The target is a DUF771 domain-containing protein: METTLKINPEITITLPEDKVIVDRSEYEQLKREADYRGLWDVTELKNRYHRDKEWFKRNVFSPYERELRDRIVMYPHGGKSSYLCKPIPFDDFVQSHFPEISKRAEK

The starting antibody Fv, with heavy (HC) and light (LC) chains each numbered sequentially, is: VH: QVQLVQSGAEVKKPGASVKVSCKAFGYTDTNVFIHWVRQAPGQGLEWVGWIYIGDGDTNYAQKFQGRVTMTRDTSISTAYMELSRLRSDDTAVYYCARTGPGSPSGAGFAYWGQGTMVTVSS VL: DIQMTQSPSSVSASVGDRVTIACRASQSVDFLVNWYQQRPGKAPQLLIYAADDLASGVPSRFSGSGSGTDFTLTINSLQPEDFATYYCQQAHGLSDTFGGGTKLEIK

A model of the two together, with the target as the first chain:
């Protein structure tokens, strides 16, 4: 049974100290940024892109080194360290260059 | 179609400076490296350095460190190379060059300017 | 800087011949070697990039191979327009180096 009443009360809603109100679009952006915190190593790249270190070396890190080194990606030195990527800039880079990266990977 | 057009020939005395320009037509993206390559008469190609148009970052061959300065003006799609304290062995044709649009910086130079002859004589 | 040693410095050949030009890098440059053709009085033109990829408009008689330190350019069945000077170029890391060039002359 649906009954409708029209009332105009003054209502005070107190948020708990650990809650805030945000726009949905802001919430989704913050979630993406939180997911992309820290630096990505090649294990994280494998998990996110389903490609191993050698694939990224051949198709991304080597051919785009000048764009990536010390801007977006920390390159290994002496072969003892690993690649470390800034998550958001690196993902944006891969997406924006995807047509050329894909064409090259098809060889 | 990308086209690179360079400034005209220059004659300089030892100790002077020269500034060569390279204007881009067809594509005006800023995510590109402009390279400078020189060739002395009868000699091979010699890489001088690059400038990244996006942020003005540069990298020079060791031989030219301290004598070369590369700059750009994105409002007119033009890169510049200035070589100071000129010597007679700086006499060469100076080319600007770049990769194709969207290609990685490690891909070869698909586009070259026509070259600028710089002659250094006493 | 990485040195590129190109050999031979000149080669004499006839139309229809097969010619192989070599470049050796002083350290590994992965597959980041490009090849250029230069005709007298002209700017260089890209032939091969990434060791073995033909640039747009380049005839299939040109081919490249190699990785690491040893690279070759092969011209099958020379044509009159192929008599020019050829340069290799490494693009590994942040700087470039050209080989010394190979002048291909009519026998």
């Amino acid at each position: 049974m649906e009954t409708t009443l029209k009332i105009n009360p003054e209502i005070t809603i107190t948020l708990p100290e650990d809650k805030v109100i945000v726009d949905r679009s802001e919430y989704e952006q913050l979630k993406r940024e939180a997911d992309y915190r820290g630096l990505w190593d090649v294990t994280e790249l494998k998990n996110r892109y389903h490609r191993d270190k050698e694939w990224f070396k051949r198709n991304v890190f080597s051919p785009y080194e000048r764009e990536l080194r010390d801007r977006i990606v920390m390159y290994p030195h002496g072969g003892k360290s690993s690649y470390l990527c800034k998550p958001i800039p690196f993902d944006d880079f891969v997406q924006s260059h995807f047509p050329e990266i894909s064409k090259r990977a098809e060889k | 179609q990308v086209q690179l057009v360079q400034s005209g020939a220059e004659v300089k005395k030892p100790g002077a400076s020269v500034k060569v320009s390279c204007k881009a037509f067809g594509y005006t993206d800023t995510n590109v490296f402009i390279h400078w390559v020189r060739q002395a008469p009868g000699q091979g190609l010699e890489w001088v350095g690059w400038i990244y148009i996006g942020d003005g970052d540069t990298n020079y061959a060791q031989k030219f460190q301290g004598r070369v300065t590369m700059t750009r003006d994105t409002s007119i799609s033009t890169a510049y190379m200035e070589l100071s304290r000129l010597r007679s062995d700086d006499t060469a044709v100076y080319y600007c060059a770049r990769t194709g649009p969207g290609s990685p910086s490690g891909a070869g130079f698909a586009y070259w300017g026509q070259g600028t002859m710089v002659t250094v004589s006493s | 800087d990485i040195q590129m040693t190109q050999s031979p410095s000149s080669v004499s050949a006839s139309v229809g011949d097969r010619v192989t030009i070599a470049c050796r890098a002083s350290q590994s440059v992965d597959f980041l070697v490009n090849w250029y053709q230069q005709r007298p009085g002209k700017a260089p033109q890209l032939l091969i990039y990434a060791a073995d990829d033909l640039a747009s408009g380049v005839p299939s008689r040109f081919s490249g191979s190699g990785s690491g330190t040893d690279f070759t350019l092969t011209i099958n069945s020379l044509q009159p327009e192929d008599f020019a000077t050829y340069y290799c170029q490494q693009a590994h890391g942040l700087s470039d180096t050209f080989g010394g060039g190979t002048k291909l002359e009519i026998k």

All structures and binding effects are computed estimates that await experimental confirmation.

The first mutant changes HC serine 103 to tyrosine and LC glycine 93 to proline. Once both are in the sequence, predicted affinity is lower than at the start. Originally, HC Ser103 in CDR-H3 only grazes target Tyr64, Glu67 and Glu100, while the backbone of LC Gly93 in CDR-L3 hydrogen-bonds to target Arg66. The mutant cannot be placed reliably on the target. Proline may distort CDR-L3, but the changes are not separated, and the start remains the running best.

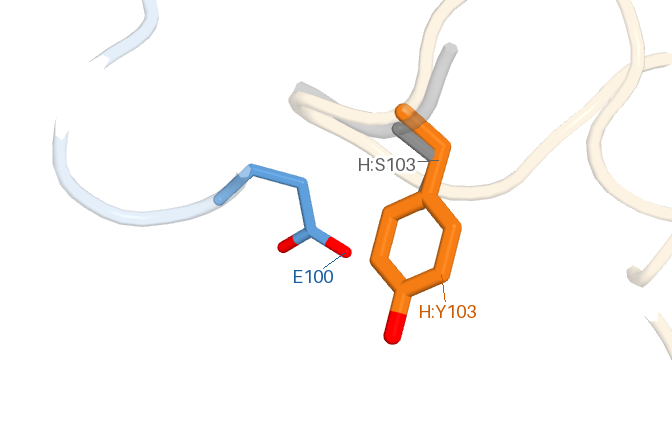
HC serine 103 to tyrosine near target Glu100, overlaid on the earlier pose, with the old side chain gray, the new one orange and target residues blue. The close-ups each come from a single predicted structure, whose polar contacts are dashed; the text counts only contacts that most of the models share.

Following the change of HC tryptophan 50 to aspartate, predicted binding is reduced. The tryptophan makes only marginal contact with target Arg66 and Arg71, and the mutant's binding geometry is uncertain. Although an acid might seem suited to these arginines, the large ring may be needed to support the neighbouring binder loops.

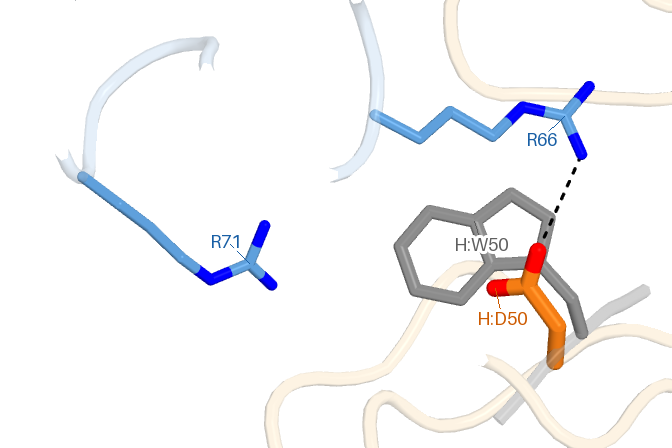
HC tryptophan 50 to aspartate, with target Arg66 and Arg71.

Changing HC phenylalanine 33 to aspartate and LC phenylalanine 31 to glutamate is expected to lower binding sharply. HC Phe33 in CDR-H1 rests against target Arg66 and Glu67, and LC Phe31 in CDR-L1 against target Arg58, Ser62 and Arg104. No dependable complex emerges with the acids. Aromatic rings can cover the flat ends and aliphatic stems of arginines, and opposite charge appears a poor substitute at one or both sites.

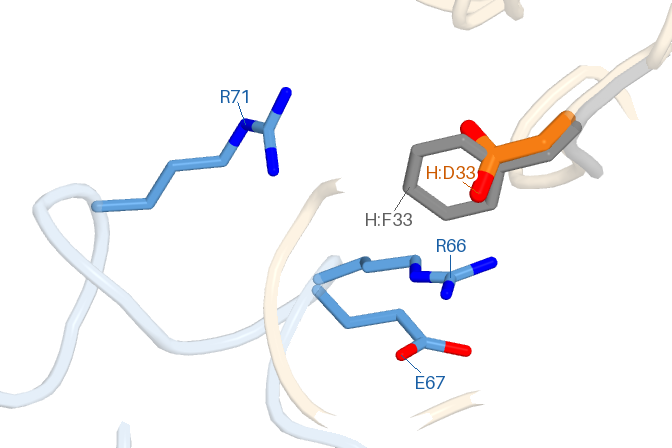
HC phenylalanine 33 to aspartate, overlaid on the earlier pose, with target Arg66, Glu67 and Arg71.

The mutant combining HC serine 103 to leucine with LC aspartate 96 to serine is predicted to bind worse. HC Ser103 has little contact to lose, whereas LC Asp96 in CDR-L3 forms a salt bridge with target Arg66. The new contacts cannot be assigned, but removing that charge pair is a plausible cause.

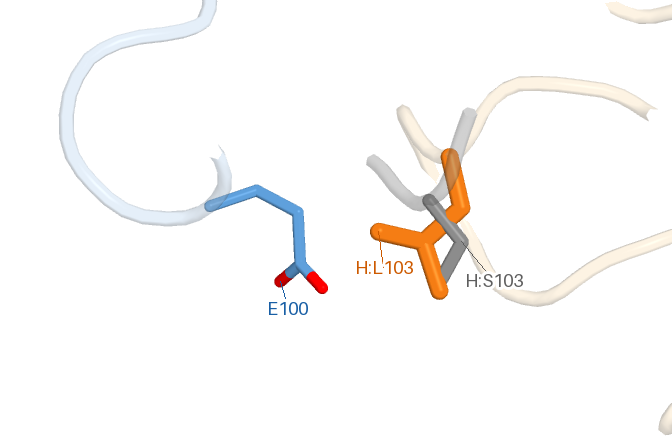
HC serine 103 to leucine, overlaid on the earlier pose, with target Glu100.

Once HC phenylalanine 33 is changed to tyrosine and LC glycine 93 to histidine, computed affinity is far lower. Both original residues meet target Arg66, the first through its ring and the second through its backbone. The larger replacements may crowd this helical arginine, although the mutant's placement is too uncertain to show it.

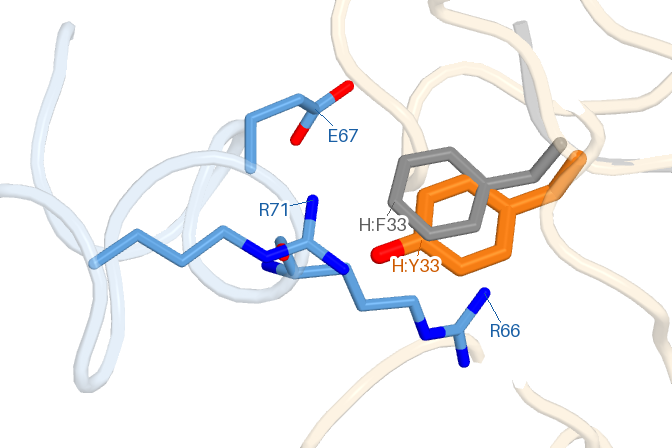
HC phenylalanine 33 to tyrosine, with target Arg66, Glu67 and Arg71.

Following the changes of HC serine 103 to leucine and LC phenylalanine 31 to tyrosine, predicted binding is enhanced. HC Leu103 lies against target Glu100, which the serine hardly reaches. LC Tyr31 gives up packing with target Ser62, but stays against target Arg58 and Arg104 and adds a hydrogen bond to the Arg58 backbone. Either change may contribute, and both are carried forward as the running best. The result also suggests that the earlier leucine mutant suffers mainly from losing LC Asp96.

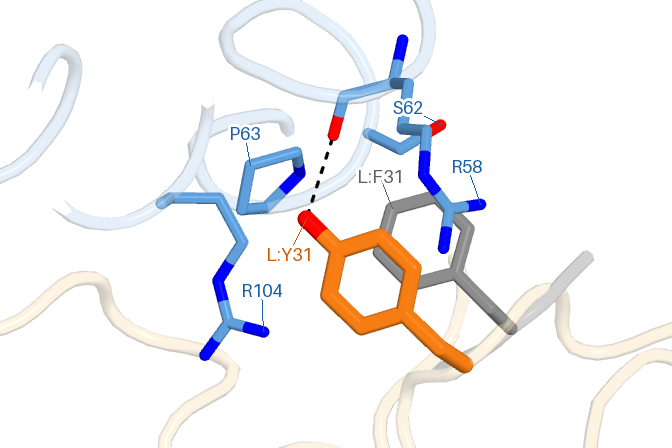
LC phenylalanine 31 to tyrosine, with target Arg58, Ser62, Pro63 and Arg104.

Changing HC glycine 106 to serine is expected to raise binding greatly. In the running best, this CDR-H3 glycine only brushes target Pro63. Serine fits against that loop proline and hydrogen-bonds to its backbone, so the gain probably comes from a small side chain that supplies both close contact and a hydroxyl. This mutant becomes the running best.

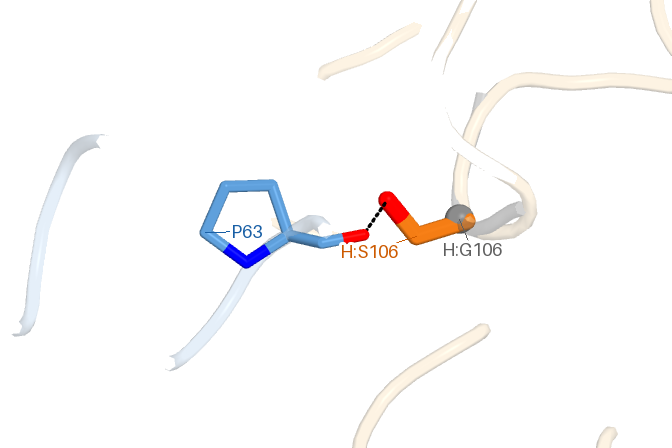
HC glycine 106 to serine, with target Pro63.

The mutant carrying HC serine 105 to arginine and LC aspartate 96 to glutamine is predicted to bind far worse. HC Ser105 in CDR-H3 sits against target Arg66 and hydrogen-bonds to target Glu67 through both backbone and side chain. The mutant has no well-defined binding mode. It likely places bulk and positive charge beside target Arg66 while removing the salt bridge from LC Asp96.

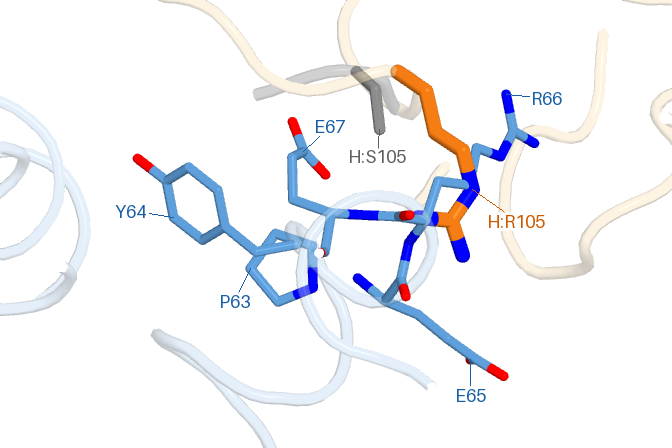
HC serine 105 to arginine, overlaid on the earlier pose, with target Pro63 through Glu67.

Once LC tyrosine 31 is changed to asparagine, modelled affinity is lower. Asparagine hydrogen-bonds to target Arg104, but the packing against target Arg58 and Arg104 disappears, as does the bond to the Arg58 backbone. A short amide apparently cannot span these helical arginines as the ring does.

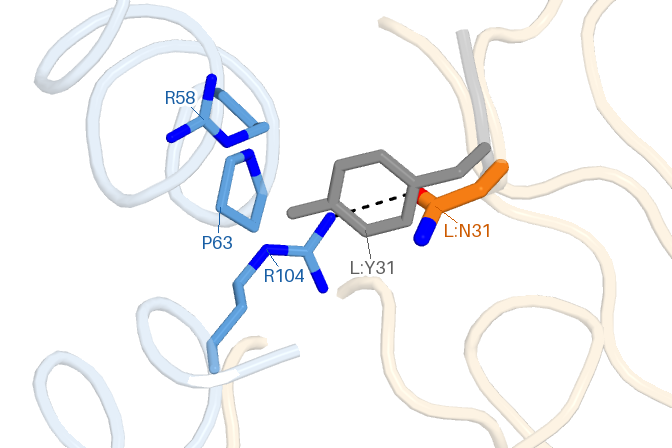
LC tyrosine 31 to asparagine, with target Arg58, Pro63 and Arg104.

Following the changes of HC glycine 100 to alanine and LC aspartate 30 to glutamate, computed binding is enhanced. Neither residue at HC 100 in CDR-H3 has a lasting target contact, and both acids at LC 30 in CDR-L1 hydrogen-bond to target Ser62, so the contacts do not explain the gain. Alanine might stiffen its loop, or glutamate might reach its partner more easily. Both changes join the running best.

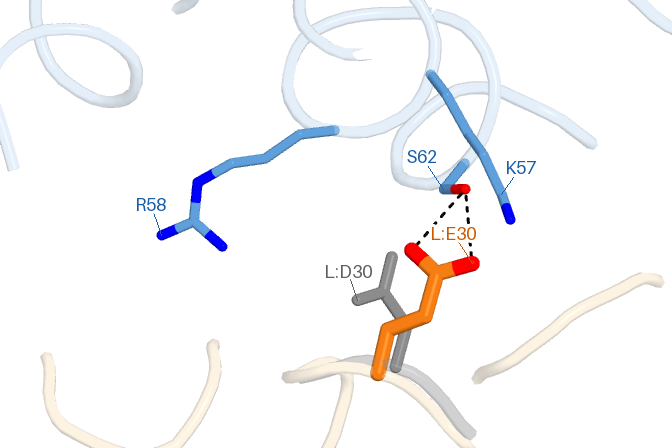
LC aspartate 30 to glutamate, with target Lys57, Arg58 and Ser62.

Returning HC serine 106 to glycine and LC glutamate 30 to aspartate is expected to lower binding steeply. HC Gly106 loses the serine's packing and hydrogen bond at target Pro63. LC Asp30 here only skims target Arg58 and Ser62, without the glutamate's hydrogen bond. Both changes appear to loosen the hold on the same target loop, consistent with the earlier gain from HC Ser106 alone.

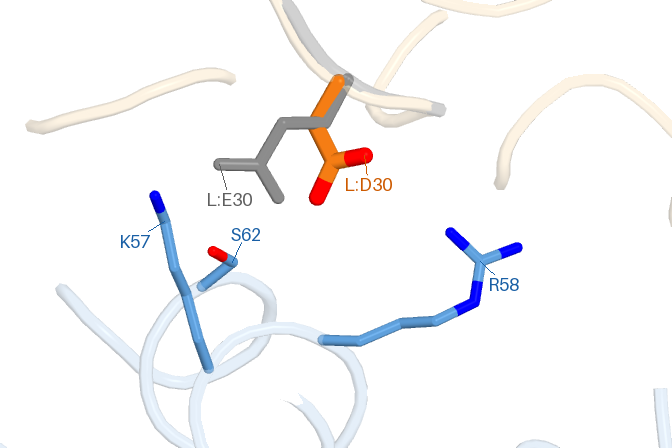
LC glutamate 30 to aspartate, with target Lys57, Arg58 and Ser62.

The mutant with HC proline 104 to methionine and HC serine 105 to lysine is predicted to bind far worse. Like the proline, methionine contacts target Pro63 and Tyr64. It also reaches target Arg104 and trades packing at target Glu100 for a hydrogen bond from its own backbone. Lysine lies along target Glu67 but lacks the serine's hydrogen bonds there and its contact with target Arg66. Elsewhere, HC Asn31 gains a hydrogen bond to target Glu67 and HC Leu103 leaves target Glu100. The long, flexible side chains may disturb the fit of CDR-H3.

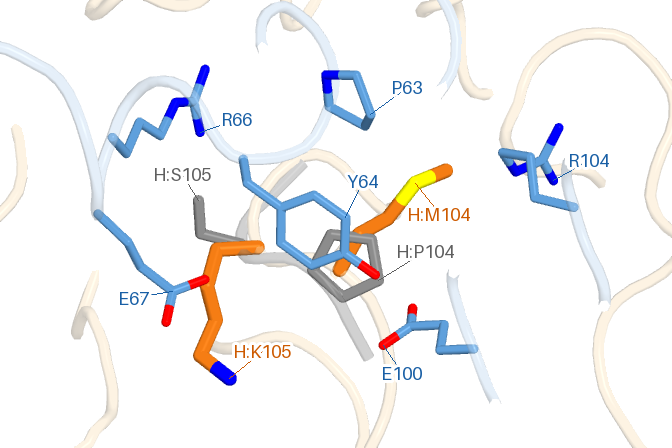
HC proline 104 to methionine and HC serine 105 to lysine, with target Pro63, Tyr64, Arg66, Glu67, Glu100 and Arg104.

Once LC glutamate 30 is changed to tryptophan, predicted affinity is lower. The indole leans on target Lys57 and Arg58, but the hydrogen bond to target Ser62 is lost, and HC Ser105 no longer rests against target Arg66. The added surface seems not to repay these losses and the removal of an acid near basic residues.

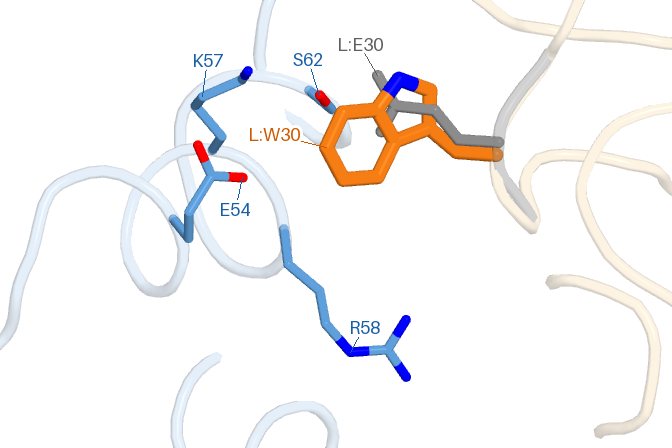
LC glutamate 30 to tryptophan, with target Glu54, Lys57, Arg58 and Ser62.

Following the change of HC phenylalanine 33 to tyrosine alone, modelled binding is greatly reduced. The ring still meets target Arg66 and Glu67, and the hydroxyl adds hydrogen bonds to target Arg71 and the Arg66 backbone. These contacts do not account for the loss. Burying the hydroxyl may cost more in desolvation or strain than its bonds return.

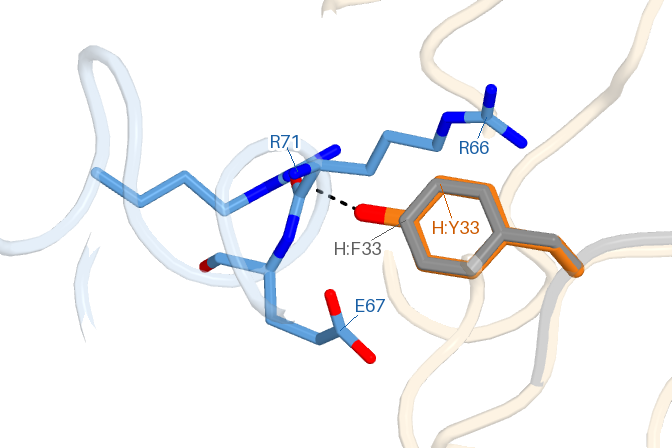
HC phenylalanine 33 to tyrosine, beside target Arg66, Glu67 and Arg71.

Changing HC serine 105 to proline and LC leucine 94 to phenylalanine is expected to lower binding. Proline contacts target Tyr64, Arg66 and Glu67 but has neither a hydroxyl nor a backbone NH to donate to Glu67. In CDR-L3, phenylalanine keeps the leucine's contacts with target Arg66 and Arg69 and adds target Glu65. HC Asn31 gains a hydrogen bond to target Glu67, while HC Tyr52 parts from target Arg71. The broader packing probably fails to replace the hydrogen bonds from HC Ser105.

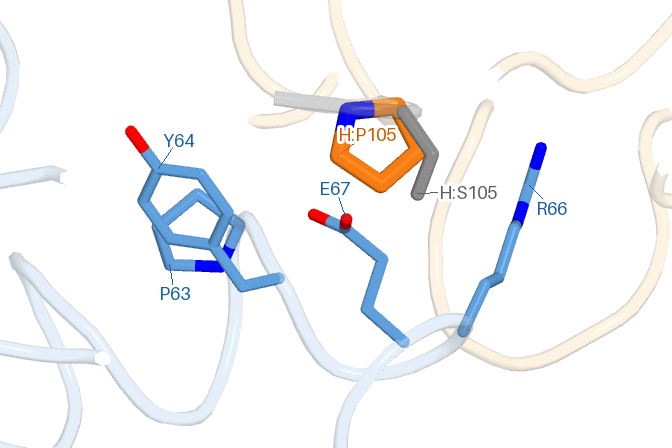
HC serine 105 to proline, with target Pro63, Tyr64, Arg66 and Glu67.

The mutant with HC glycine 102 to arginine and HC serine 105 to glycine is predicted to bind about equally. Either residue at HC 102 in CDR-H3 scarcely reaches target Glu100. HC Gly105 lacks the serine's side-chain contacts, but its backbone hydrogen-bonds to target Arg66 and Glu67. Small size and an available backbone may therefore matter more than the hydroxyl, unless the arginine masks a loss. Neither change is kept.

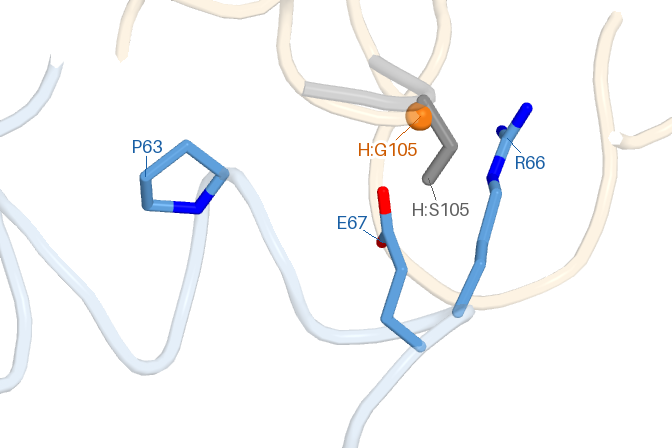
HC serine 105 to glycine, with target Pro63, Arg66 and Glu67.

Once LC glutamate 30 is changed to glutamine and LC leucine 32 to glutamate, computed affinity is lower. LC Gln30 loses the hydrogen bond to target Ser62. Where leucine covers target Ser62 and Pro63, LC Glu32 keeps the Pro63 contact, hydrogen-bonds to Ser62 and forms a salt bridge with target Arg104. However, LC Asp53 loses its own bridge to that arginine, and LC Tyr31 its bond to the target Arg58 backbone. The new polar contacts seem to come at the expense of existing ones.

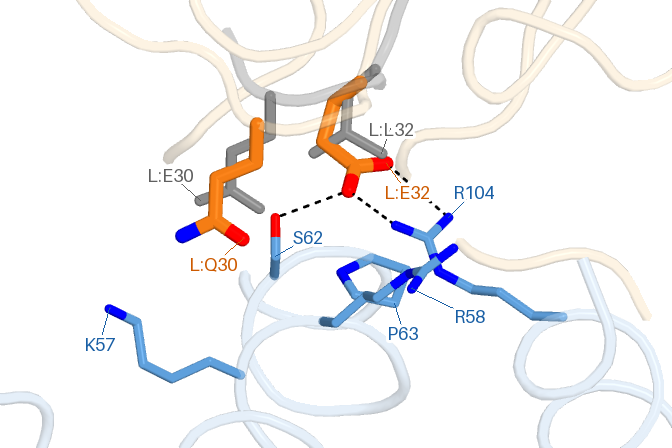
LC leucine 32 to glutamate and LC glutamate 30 to glutamine, with target Lys57, Arg58, Ser62, Pro63 and Arg104.

Following the changes of HC tyrosine 52 to phenylalanine and HC serine 106 to glycine, predicted binding is reduced. Either ring at HC 52 in CDR-H2 lies against target Arg71. HC Gly106 makes a backbone-to-backbone hydrogen bond with target Pro63 but lacks the serine's packing. This again points to the serine side chain, although a role for the tyrosine hydroxyl is not excluded.

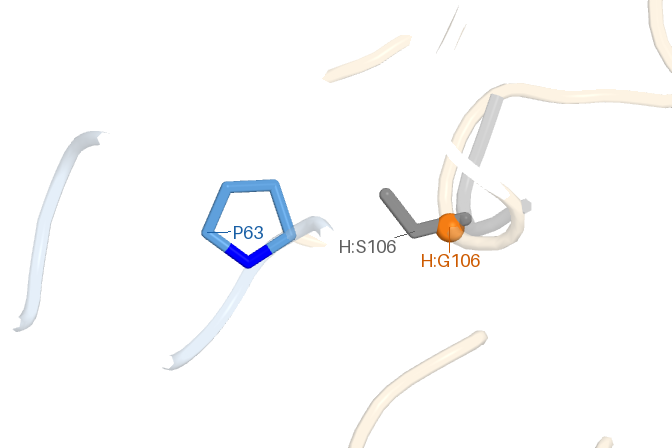
HC glycine 106 to serine, with target Pro63.

The best design overall carries HC glycine 100 to alanine, HC serine 103 to leucine, HC glycine 106 to serine, LC aspartate 30 to glutamate and LC phenylalanine 31 to tyrosine. It has a confidently modelled interface and is predicted to bind far better than the start. Its sequence is: VH: QVQLVQSGAEVKKPGASVKVSCKAFGYTDTNVFIHWVRQAPGQGLEWVGWIYIGDGDTNYAQKFQGRVTMTRDTSISTAYMELSRLRSDDTAVYYCARTAPGLPSSAGFAYWGQGTMVTVSS VL: DIQMTQSPSSVSASVGDRVTIACRASQSVEYLVNWYQQRPGKAPQLLIYAADDLASGVPSRFSGSGSGTDFTLTINSLQPEDFATYYCQQAHGLSDTFGGGTKLEIK

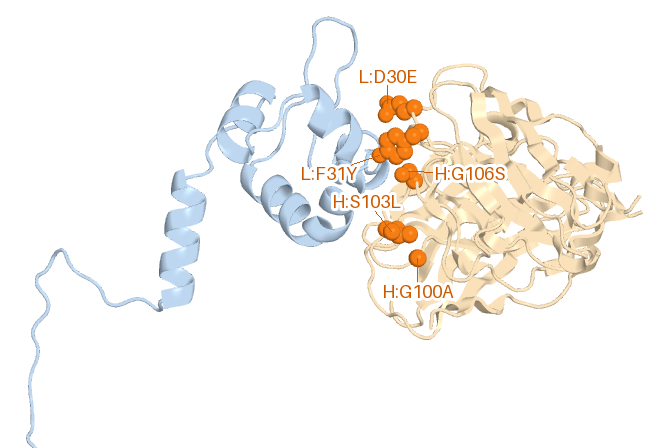
The whole final complex, with the target pale blue, the binder pale orange and side chains that differ from the start as orange spheres.

The predictions favour a binder that surrounds target Arg66, with an acid at LC 96, backbone hydrogen bonds from LC Ala91, Gly93 and Ser95, and nonpolar contact from LC Leu94 and HC Phe33. Beside target Glu67, HC 105 is best kept small and able to donate a backbone hydrogen bond, as serine and glycine are. Target Pro63 is covered by HC Pro104, LC Leu32 and HC Ser106, the last giving the clearest predicted gain from a single change.

Around this core, the predictions favour an aromatic residue at LC 31 between target Arg58 and Arg104, and glutamate at LC 30 near target Ser62. The gains with LC Tyr31, LC Glu30, HC Ala100 and HC Leu103 all come from paired changes. HC Asp55 and Asp57 pair with target Arg71, LC Asp52 with target Lys107, and LC Asp53 with target Arg104 and Lys107, although no mutant varies these acids.

The predictions disfavour tyrosine at HC 33, aspartate at HC 50, tryptophan at LC 30 and asparagine at LC 31. Paired changes also argue against long basic residues or proline at HC 105, replacing LC Gly93, and neutralising LC Asp96. On this target, an added contact is not enough to raise predicted affinity, particularly when it displaces existing ones.